Interviewer: The target is a proteinase inhibitor from Solanaceae: MVALKYPPCQLGCDCVGNACKLPGDPTPYEWPELTGVEIMKAKVTVETTNPNVTGVPLDSKCIRIENICCNRVWLCPDEKGRIKEKPVVG

The starting antibody Fv is: VH: EVQLVQSGAEVKKPGSSVKVSCKASGGIGFDVSISWVRQAPGQGLEWMGGIVLLLGIANYAQKFQGRVTITADESTSTAYMELSSLRSEDTAVYYCARINHYTSYYIDSWGQGTLVTVSS VL: NFMLTQPHSVSESPGKTVTISCTRSSGSIRKSLIYWYQQRPGSAPTTVIYRNNYRPSGVPDRFSGSIDSSSNSASLTISGLKTEDEADYYCQSLDSEDLLRVFGGGTKLTVL

Modelled complex:
Amino acid sequence: MVALKYPPCQLGCDCVGNACKLPGDPTPYEWPELTGVEIMKAKVTVETTNPNVTGVPLDSKCIRIENICCNRVWLCPDEKGRIKEKPVVG
Amino acid sequence: EVQLVQSGAEVKKPGSSVKVSCKASGGIGFDVSISWVRQAPGQGLEWMGGIVLLLGIANYAQKFQGRVTITADESTSTAYMELSSLRSEDTAVYYCARINHYTSYYIDSWGQGTLVTVSS
Amino acid sequence: NFMLTQPHSVSESPGKTVTISCTRSSGSIRKSLIYWYQQRPGSAPTTVIYRNNYRPSGVPDRFSGSIDSSSNSASLTISGLKTEDEADYYCQSLDSEDLLRVFGGGTKLTVL
């Protein structure tokens, strides 16, 4: 359990090292069960289970900005479009 | 602003096929899905299927499985919907619609519609 | 297979509020994302609500969306009705299991 504070939720996401999940929040902030799942199915599953986040698909190179956004879930697929890294908020 | 321009109206006989094109002025890249939606005269909207460009994979409503083929050509920025074994009840306006998965997350552009009339 | 049932028509006076329901016949609405479209006569539809309760840029904040899990339904609420809101309104679900989209039957909104 990480120390809680309000995550920054700004245009372009300017997040500095803070954890996103508050204690008692019932929504998921990670989706280990989505490994191997087709990327668009993973996106819809993420967005239906946590109403405060947007799943953002990547290509198979999975290059992303190193900042942390508490309203974002990177979706990193293999070359066949299946999730290869566990989706997490950040 | 993205514009979707569809091919012109068509009159077809039962049993034939129709292929409607949808050209995007801003291109269709890997970050885009194209949906096809039809509307029979005086009726509601009906989703036929769509294509996710990142994967090149189409999915179809069960009602149209086996009769519809949705494709895209990135080099010409054009998506296509082909409906085969036409019947009179396929008379409708056919729309293409675009979702950008990085910027809009919803249908942000509709084509003008293509009337397909199926009659003897 | 399931249906999304909307009232066939609703009407209300300018300045008032209407709510248009969209009820899923089987399976949980929570396993889908809900979209709302406005269509004026002779025109292509436009998106007024996406992913349950978000508004596209340019859609007035008097349009709002909600989900009620206990009634297995979604709602579009339009406050401060204007005559230009007179249109057909469609809900649409995007199911997480099969990625299929299903439209509701549509609701004609008349502003009297």

Where do they meet?

Designer: Mainly along the target helix from Ile39 to Thr48 and the stretch after it, through Pro57. VH covers Ile39, Met40 and Pro57, while VL surrounds Val44 and pairs with Glu47. Nothing here is measured, as structures and outcomes alike are computed predictions. Antibody residues carry a VH or VL label, target residues have none, and numbering is sequential along each chain.

Interviewer: What does VL Leu94Val do in CDR-L3?

Designer: It is predicted to be neutral, so leucine stays. The shorter valine only grazes Val44, while VH contacts shift toward Pro57 and Gly81 and away from Glu38.

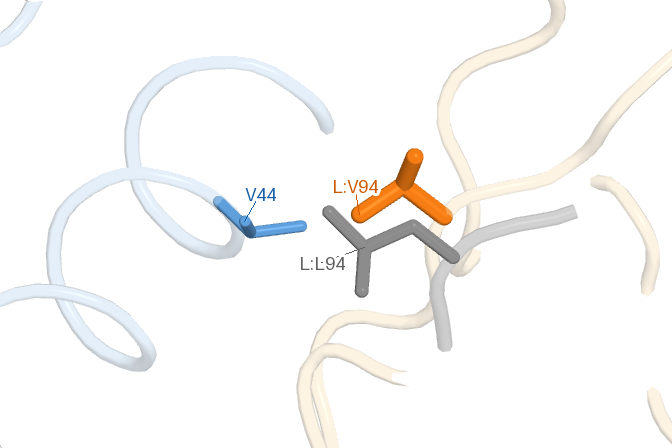
VL Leu94Val beside Val44, with the old side chain gray, the new one orange and the target blue. Here and below, any dashes link polar atoms that lie close in one sampled model; some don't hold up in repeat predictions, and the text doesn't count them.

Interviewer: And VH Tyr102Phe + VL Ser96Ala?

Designer: This mutant outperforms in silico and becomes the parent sequence. In CDR-H3, phenylalanine keeps tyrosine's contact with Val56 but loses the packing and backbone hydrogen bond at Pro57. In CDR-L3, alanine rests on Val44 as serine does. Both mutations remove a hydroxyl, which may suit these nonpolar surfaces, but this comparison cannot divide the credit.

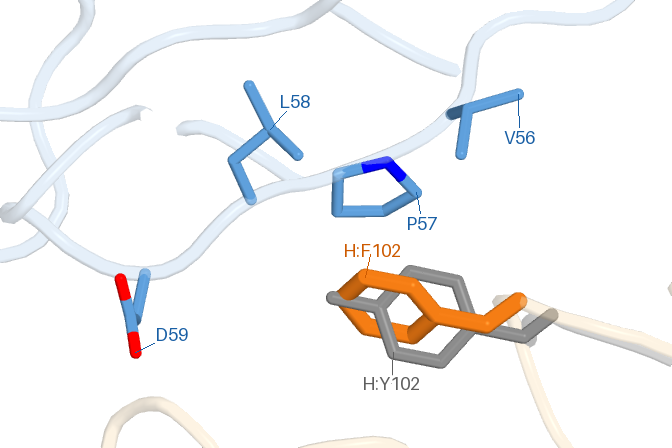
VH Tyr102Phe with Val56, Pro57, Leu58 and Asp59.

Interviewer: How does VL Leu33Asp fare in CDR-L1?

Designer: It is predicted to impair binding severely. Leucine lies against Val44, Glu47 and Thr48, whereas the mutant has no reliable placement. Aspartate probably sacrifices nonpolar packing while bringing a negative charge up to Glu47.

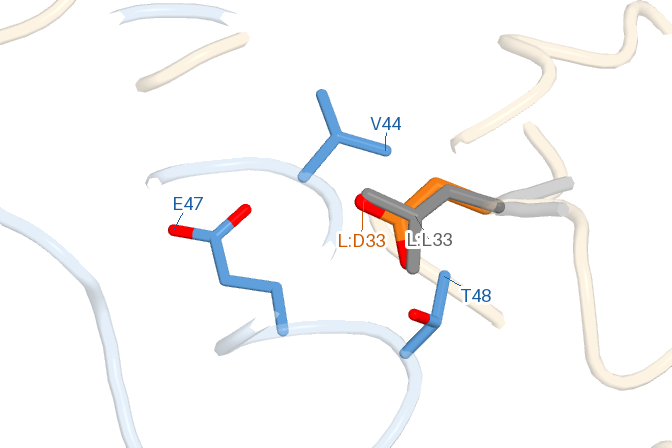
VL Leu33Asp overlaid on the parent pose, with Val44, Glu47 and Thr48.

Interviewer: What about its neighbor, with VL Ser32Tyr?

Designer: That mutant is far less likely to bind, by the model. Serine just brushes Thr48, and with tyrosine the complex becomes uncertain. There may be no room for a large ring.

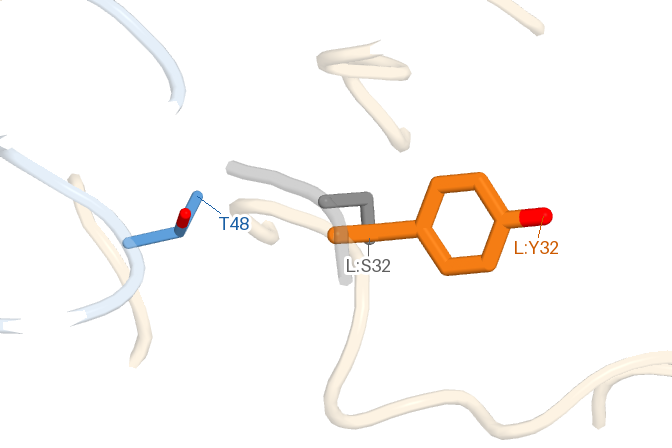
VL Ser32Tyr near Thr48.

Interviewer: What happens with VH Phe30Tyr in CDR-H1?

Designer: Predicted binding is essentially unchanged. Neither ring makes lasting contact with the target, and phenylalanine stays.

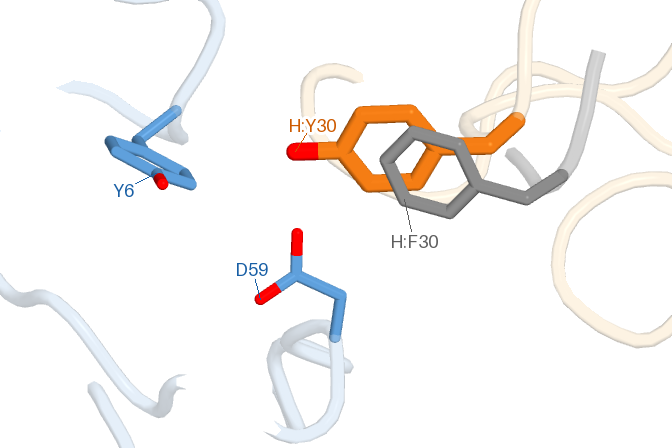
VH Phe30Tyr with Tyr6 and Asp59.

Interviewer: And VH Leu54Thr in CDR-H2?

Designer: It matches the parent sequence in silico and is not retained. Threonine gives up leucine's contact with Ile39, VH Leu55 leaves Glu38 and Ile39, and VH His101 leaves Pro57. The contacts do not explain why these losses cost so little.

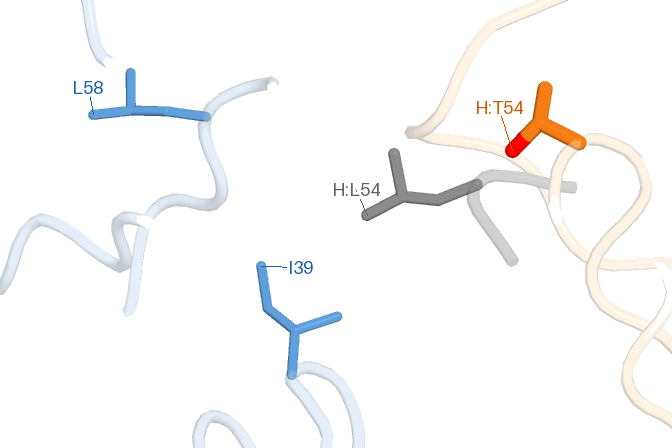
VH Leu54Thr with Ile39 and Leu58.

Interviewer: What comes of VL Leu33Arg + VL Arg51Asn?

Designer: The pair is predicted to diminish binding sharply. In the parent sequence, VL Leu33 covers the helix, while VL Arg51 in CDR-L2 lies against Glu47 and hydrogen-bonds to the Val53 backbone. The mutant cannot be placed with confidence. Crowding a charge against the helix, losing reach toward Val53, or both could be responsible.

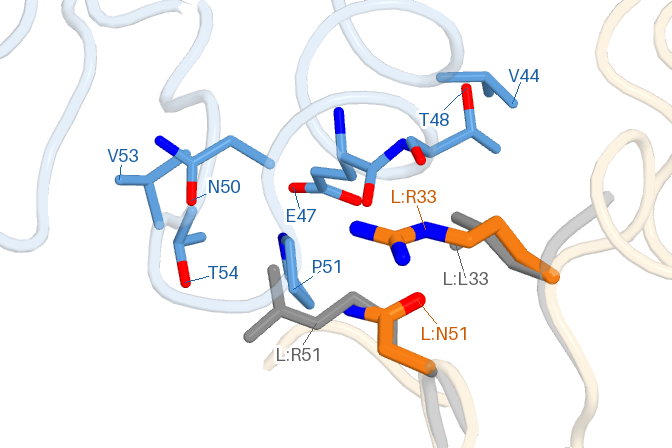
VL Leu33Arg + VL Arg51Asn overlaid on the parent pose, with target residues including Val44, Glu47, Thr48 and Val53.

Interviewer: How about VH Ile57Lys in CDR-H2?

Designer: It is predicted to improve binding and joins the parent sequence. Isoleucine has no stable partner, but lysine forms a salt bridge with Glu38. Its long, positive side chain plausibly recruits this acid just before the helix.

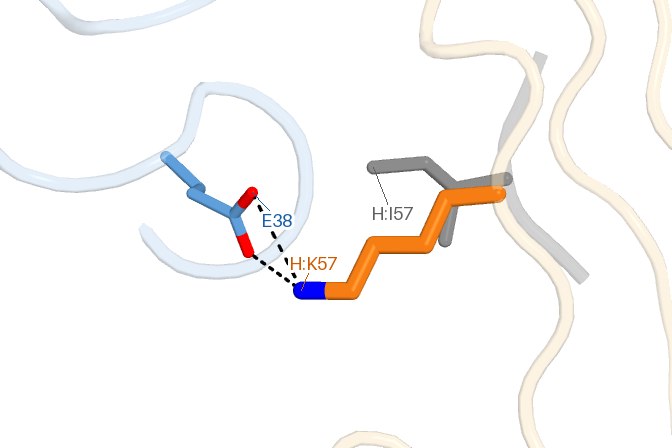
VH Ile57Lys beside Glu38.

Interviewer: And VH Tyr105Asp in CDR-H3?

Designer: The mutation is predicted to boost binding and is carried forward. Tyrosine leans on Met40, whereas aspartate meets Tyr6 and forms a salt bridge with Lys43. That pairing seems to outweigh the like charge of nearby Glu47.

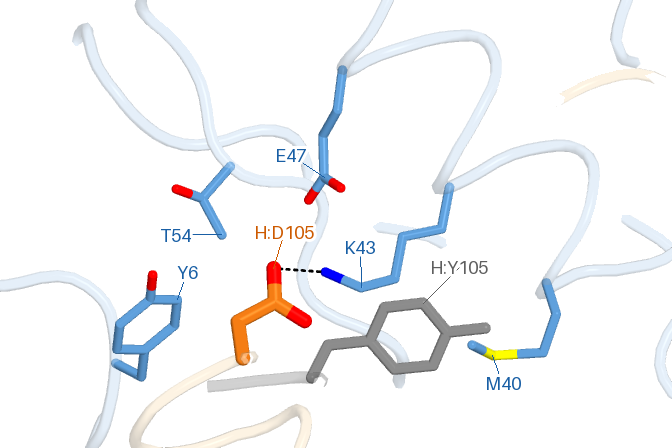
VH Tyr105Asp with Tyr6, Met40, Lys43, Glu47 and Thr54.

Interviewer: What does the reversion VL Ala96Ser do?

Designer: It is predicted to be neutral, and alanine stays. Either small side chain sits against Val44. This suggests that VH Tyr102Phe accounts for the earlier paired gain, although the background now differs.

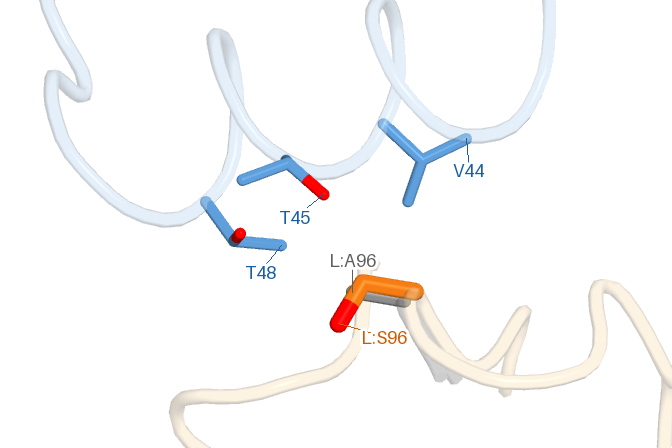
VL Ala96Ser with Val44, Thr45 and Thr48.

Interviewer: And VL Arg30Tyr in CDR-L1?

Designer: The mutant is about as likely to bind, by the model, so arginine remains. Both residues merely skim Thr48, which probably leaves their chemistry little influence.

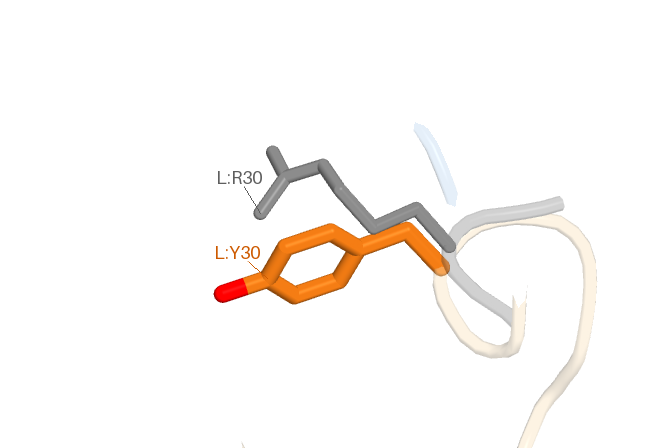
VL Arg30Tyr, with no target residue close enough to draw.

Interviewer: How does VH Thr103Val + VL Tyr54Val compare?

Designer: It ties in silico, and neither mutation is kept. In CDR-H3, threonine's contact with Lys5 gives way to a glancing one with Tyr6. In CDR-L2, valine lacks tyrosine's hydrogen bond to the Pro51 backbone. VL Arg51 also loses its Val53 hydrogen bond and Thr54 packing, but a salt bridge from VL Glu97 to Lys41 may compensate.

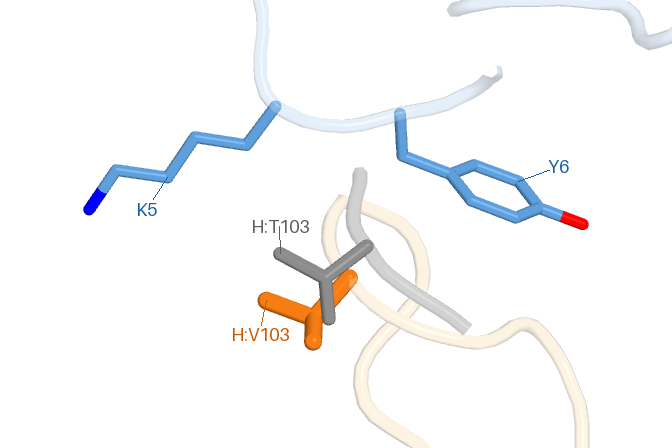
VH Thr103Val with Lys5 and Tyr6.

Interviewer: What about VL Leu99Phe in CDR-L3?

Designer: No real change in binding is predicted, so leucine stays. The ring keeps Met40 and Val44 while dropping Lys41, suggesting that covering the two nonpolar residues is enough.

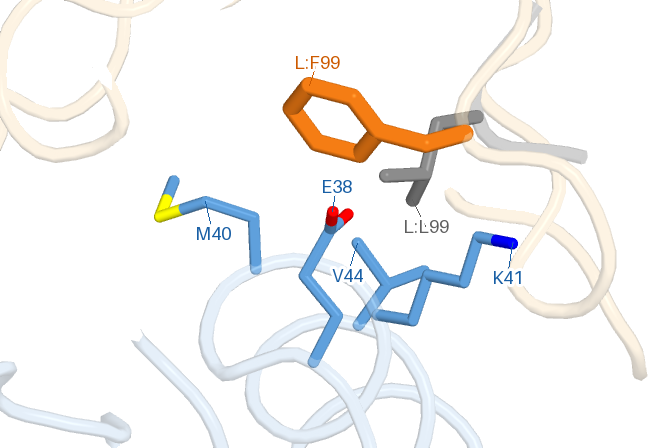
VL Leu99Phe with Glu38, Met40, Lys41 and Val44.

Interviewer: And VH Thr103Pro + VL Leu33Pro?

Designer: Together they are predicted to be strongly deleterious. The original residues contact Lys5 and the helix, respectively, but the mutant finds no dependable orientation. Proline restricts the backbone and could distort either loop.

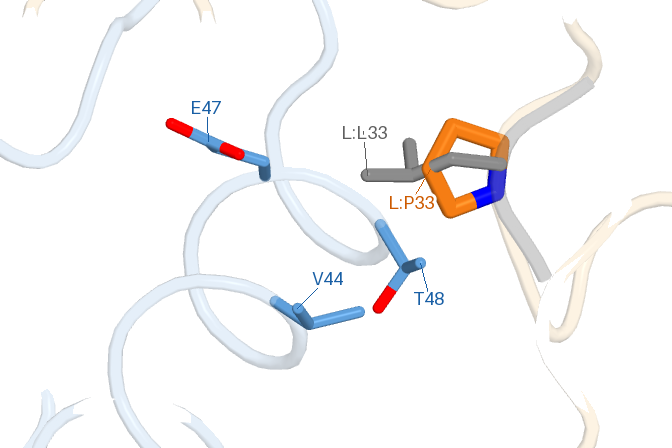
VL Leu33Pro overlaid on the parent pose, with Val44, Glu47 and Thr48.

Interviewer: What does VH Thr103Pro do alone?

Designer: It underperforms the parent sequence in silico, though less than the pair does. Proline extends threonine's Lys5 contact to Leu4, Tyr6 and Pro7, and VH Asp105 gains packing against Lys43, so the contacts do not explain the decline. The milder loss suggests that VL Leu33Pro adds damage in the pair.

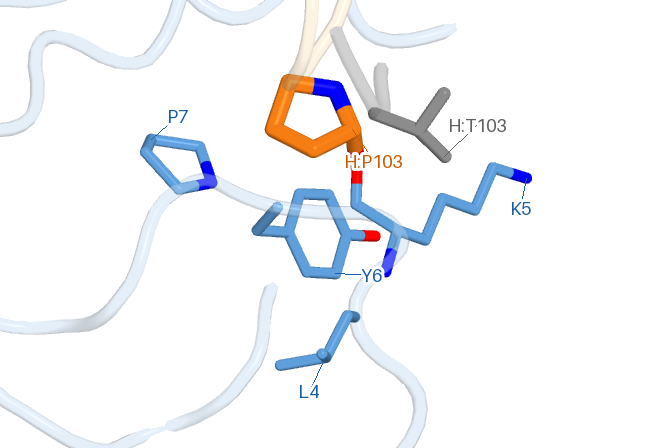
VH Thr103Pro with Leu4, Lys5, Tyr6 and Pro7.

Interviewer: How does VL Arg30Pro fare?

Designer: It is predicted to be neutral and is not adopted. Like arginine and tyrosine, proline scarcely reaches Thr48, consistent with a tolerant position at the rim.

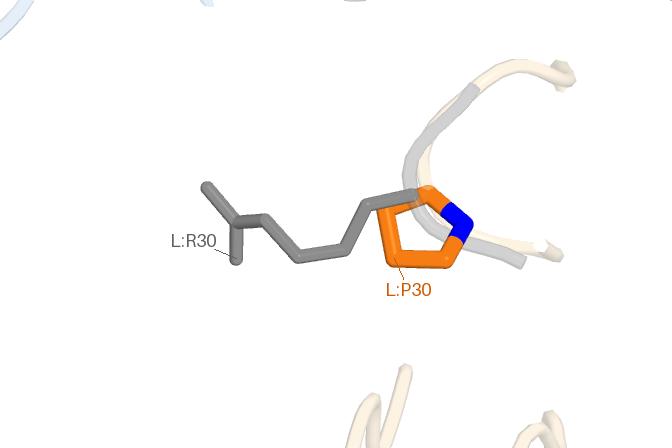
VL Arg30Pro, with no target residue near enough to show.

Interviewer: And VH Phe102Leu?

Designer: It performs on a par with the parent sequence in silico, so phenylalanine remains. Both residues rest against Pro57 in this background, and the mutant adds a contact between VH Phe30 and Leu58. Nonpolar bulk seems sufficient, with or without a ring.

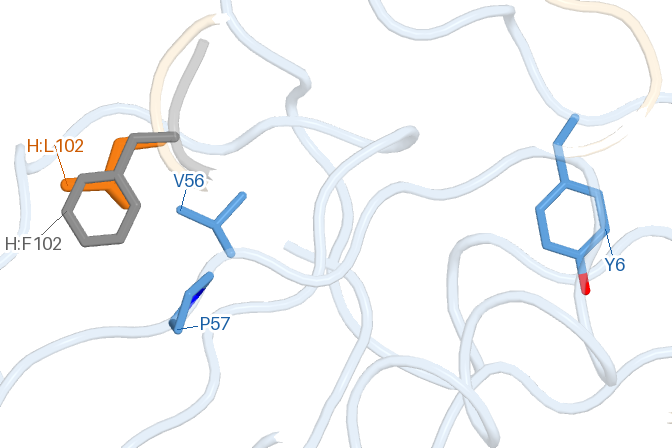
VH Phe102Leu with Tyr6, Val56 and Pro57.

Interviewer: Which design ranks highest overall?

Designer: The one carrying VH Ile57Lys + VH Tyr102Phe + VH Tyr105Asp + VL Ser96Ala. It far outperforms the start in silico, with moderate confidence in its predicted interface: VH: EVQLVQSGAEVKKPGSSVKVSCKASGGIGFDVSISWVRQAPGQGLEWMGGIVLLLGKANYAQKFQGRVTITADESTSTAYMELSSLRSEDTAVYYCARINHFTSDYIDSWGQGTLVTVSS VL: NFMLTQPHSVSESPGKTVTISCTRSSGSIRKSLIYWYQQRPGSAPTTVIYRNNYRPSGVPDRFSGSIDSSSNSASLTISGLKTEDEADYYCQSLDAEDLLRVFGGGTKLTVL

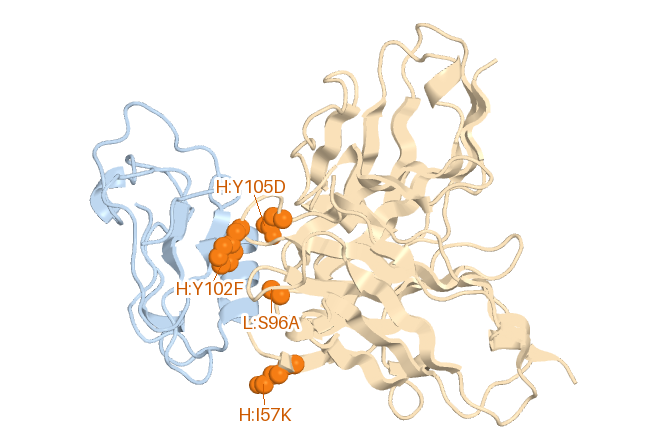
The whole final complex, with the target pale blue, the antibody pale orange and side chains that differ from the start as orange spheres.

Interviewer: What does this target want from a binder?

Designer: The predictions favor nonpolar cover over the helix, especially VL Leu33 against Val44, Glu47 and Thr48. VH Val52 and VH His101 cover Met40, leucine or phenylalanine at VL 99 spans Met40 and Val44, and either residue at VH 102 suits Pro57.

Around that core, they favor complementary charges: VH Asp105 for Lys43, VL Arg51 for Glu47, and VH Lys57 near Glu38. The case for VL Arg51 rests on its contacts and a paired mutation, and the Glu38 salt bridge is not evident in the final model.

VL 30 tolerates varied side chains, and VL 96 accepts alanine or serine. The predictions argue against charge or proline at VL 33, a bulky ring at VL 32, and proline at VH 103.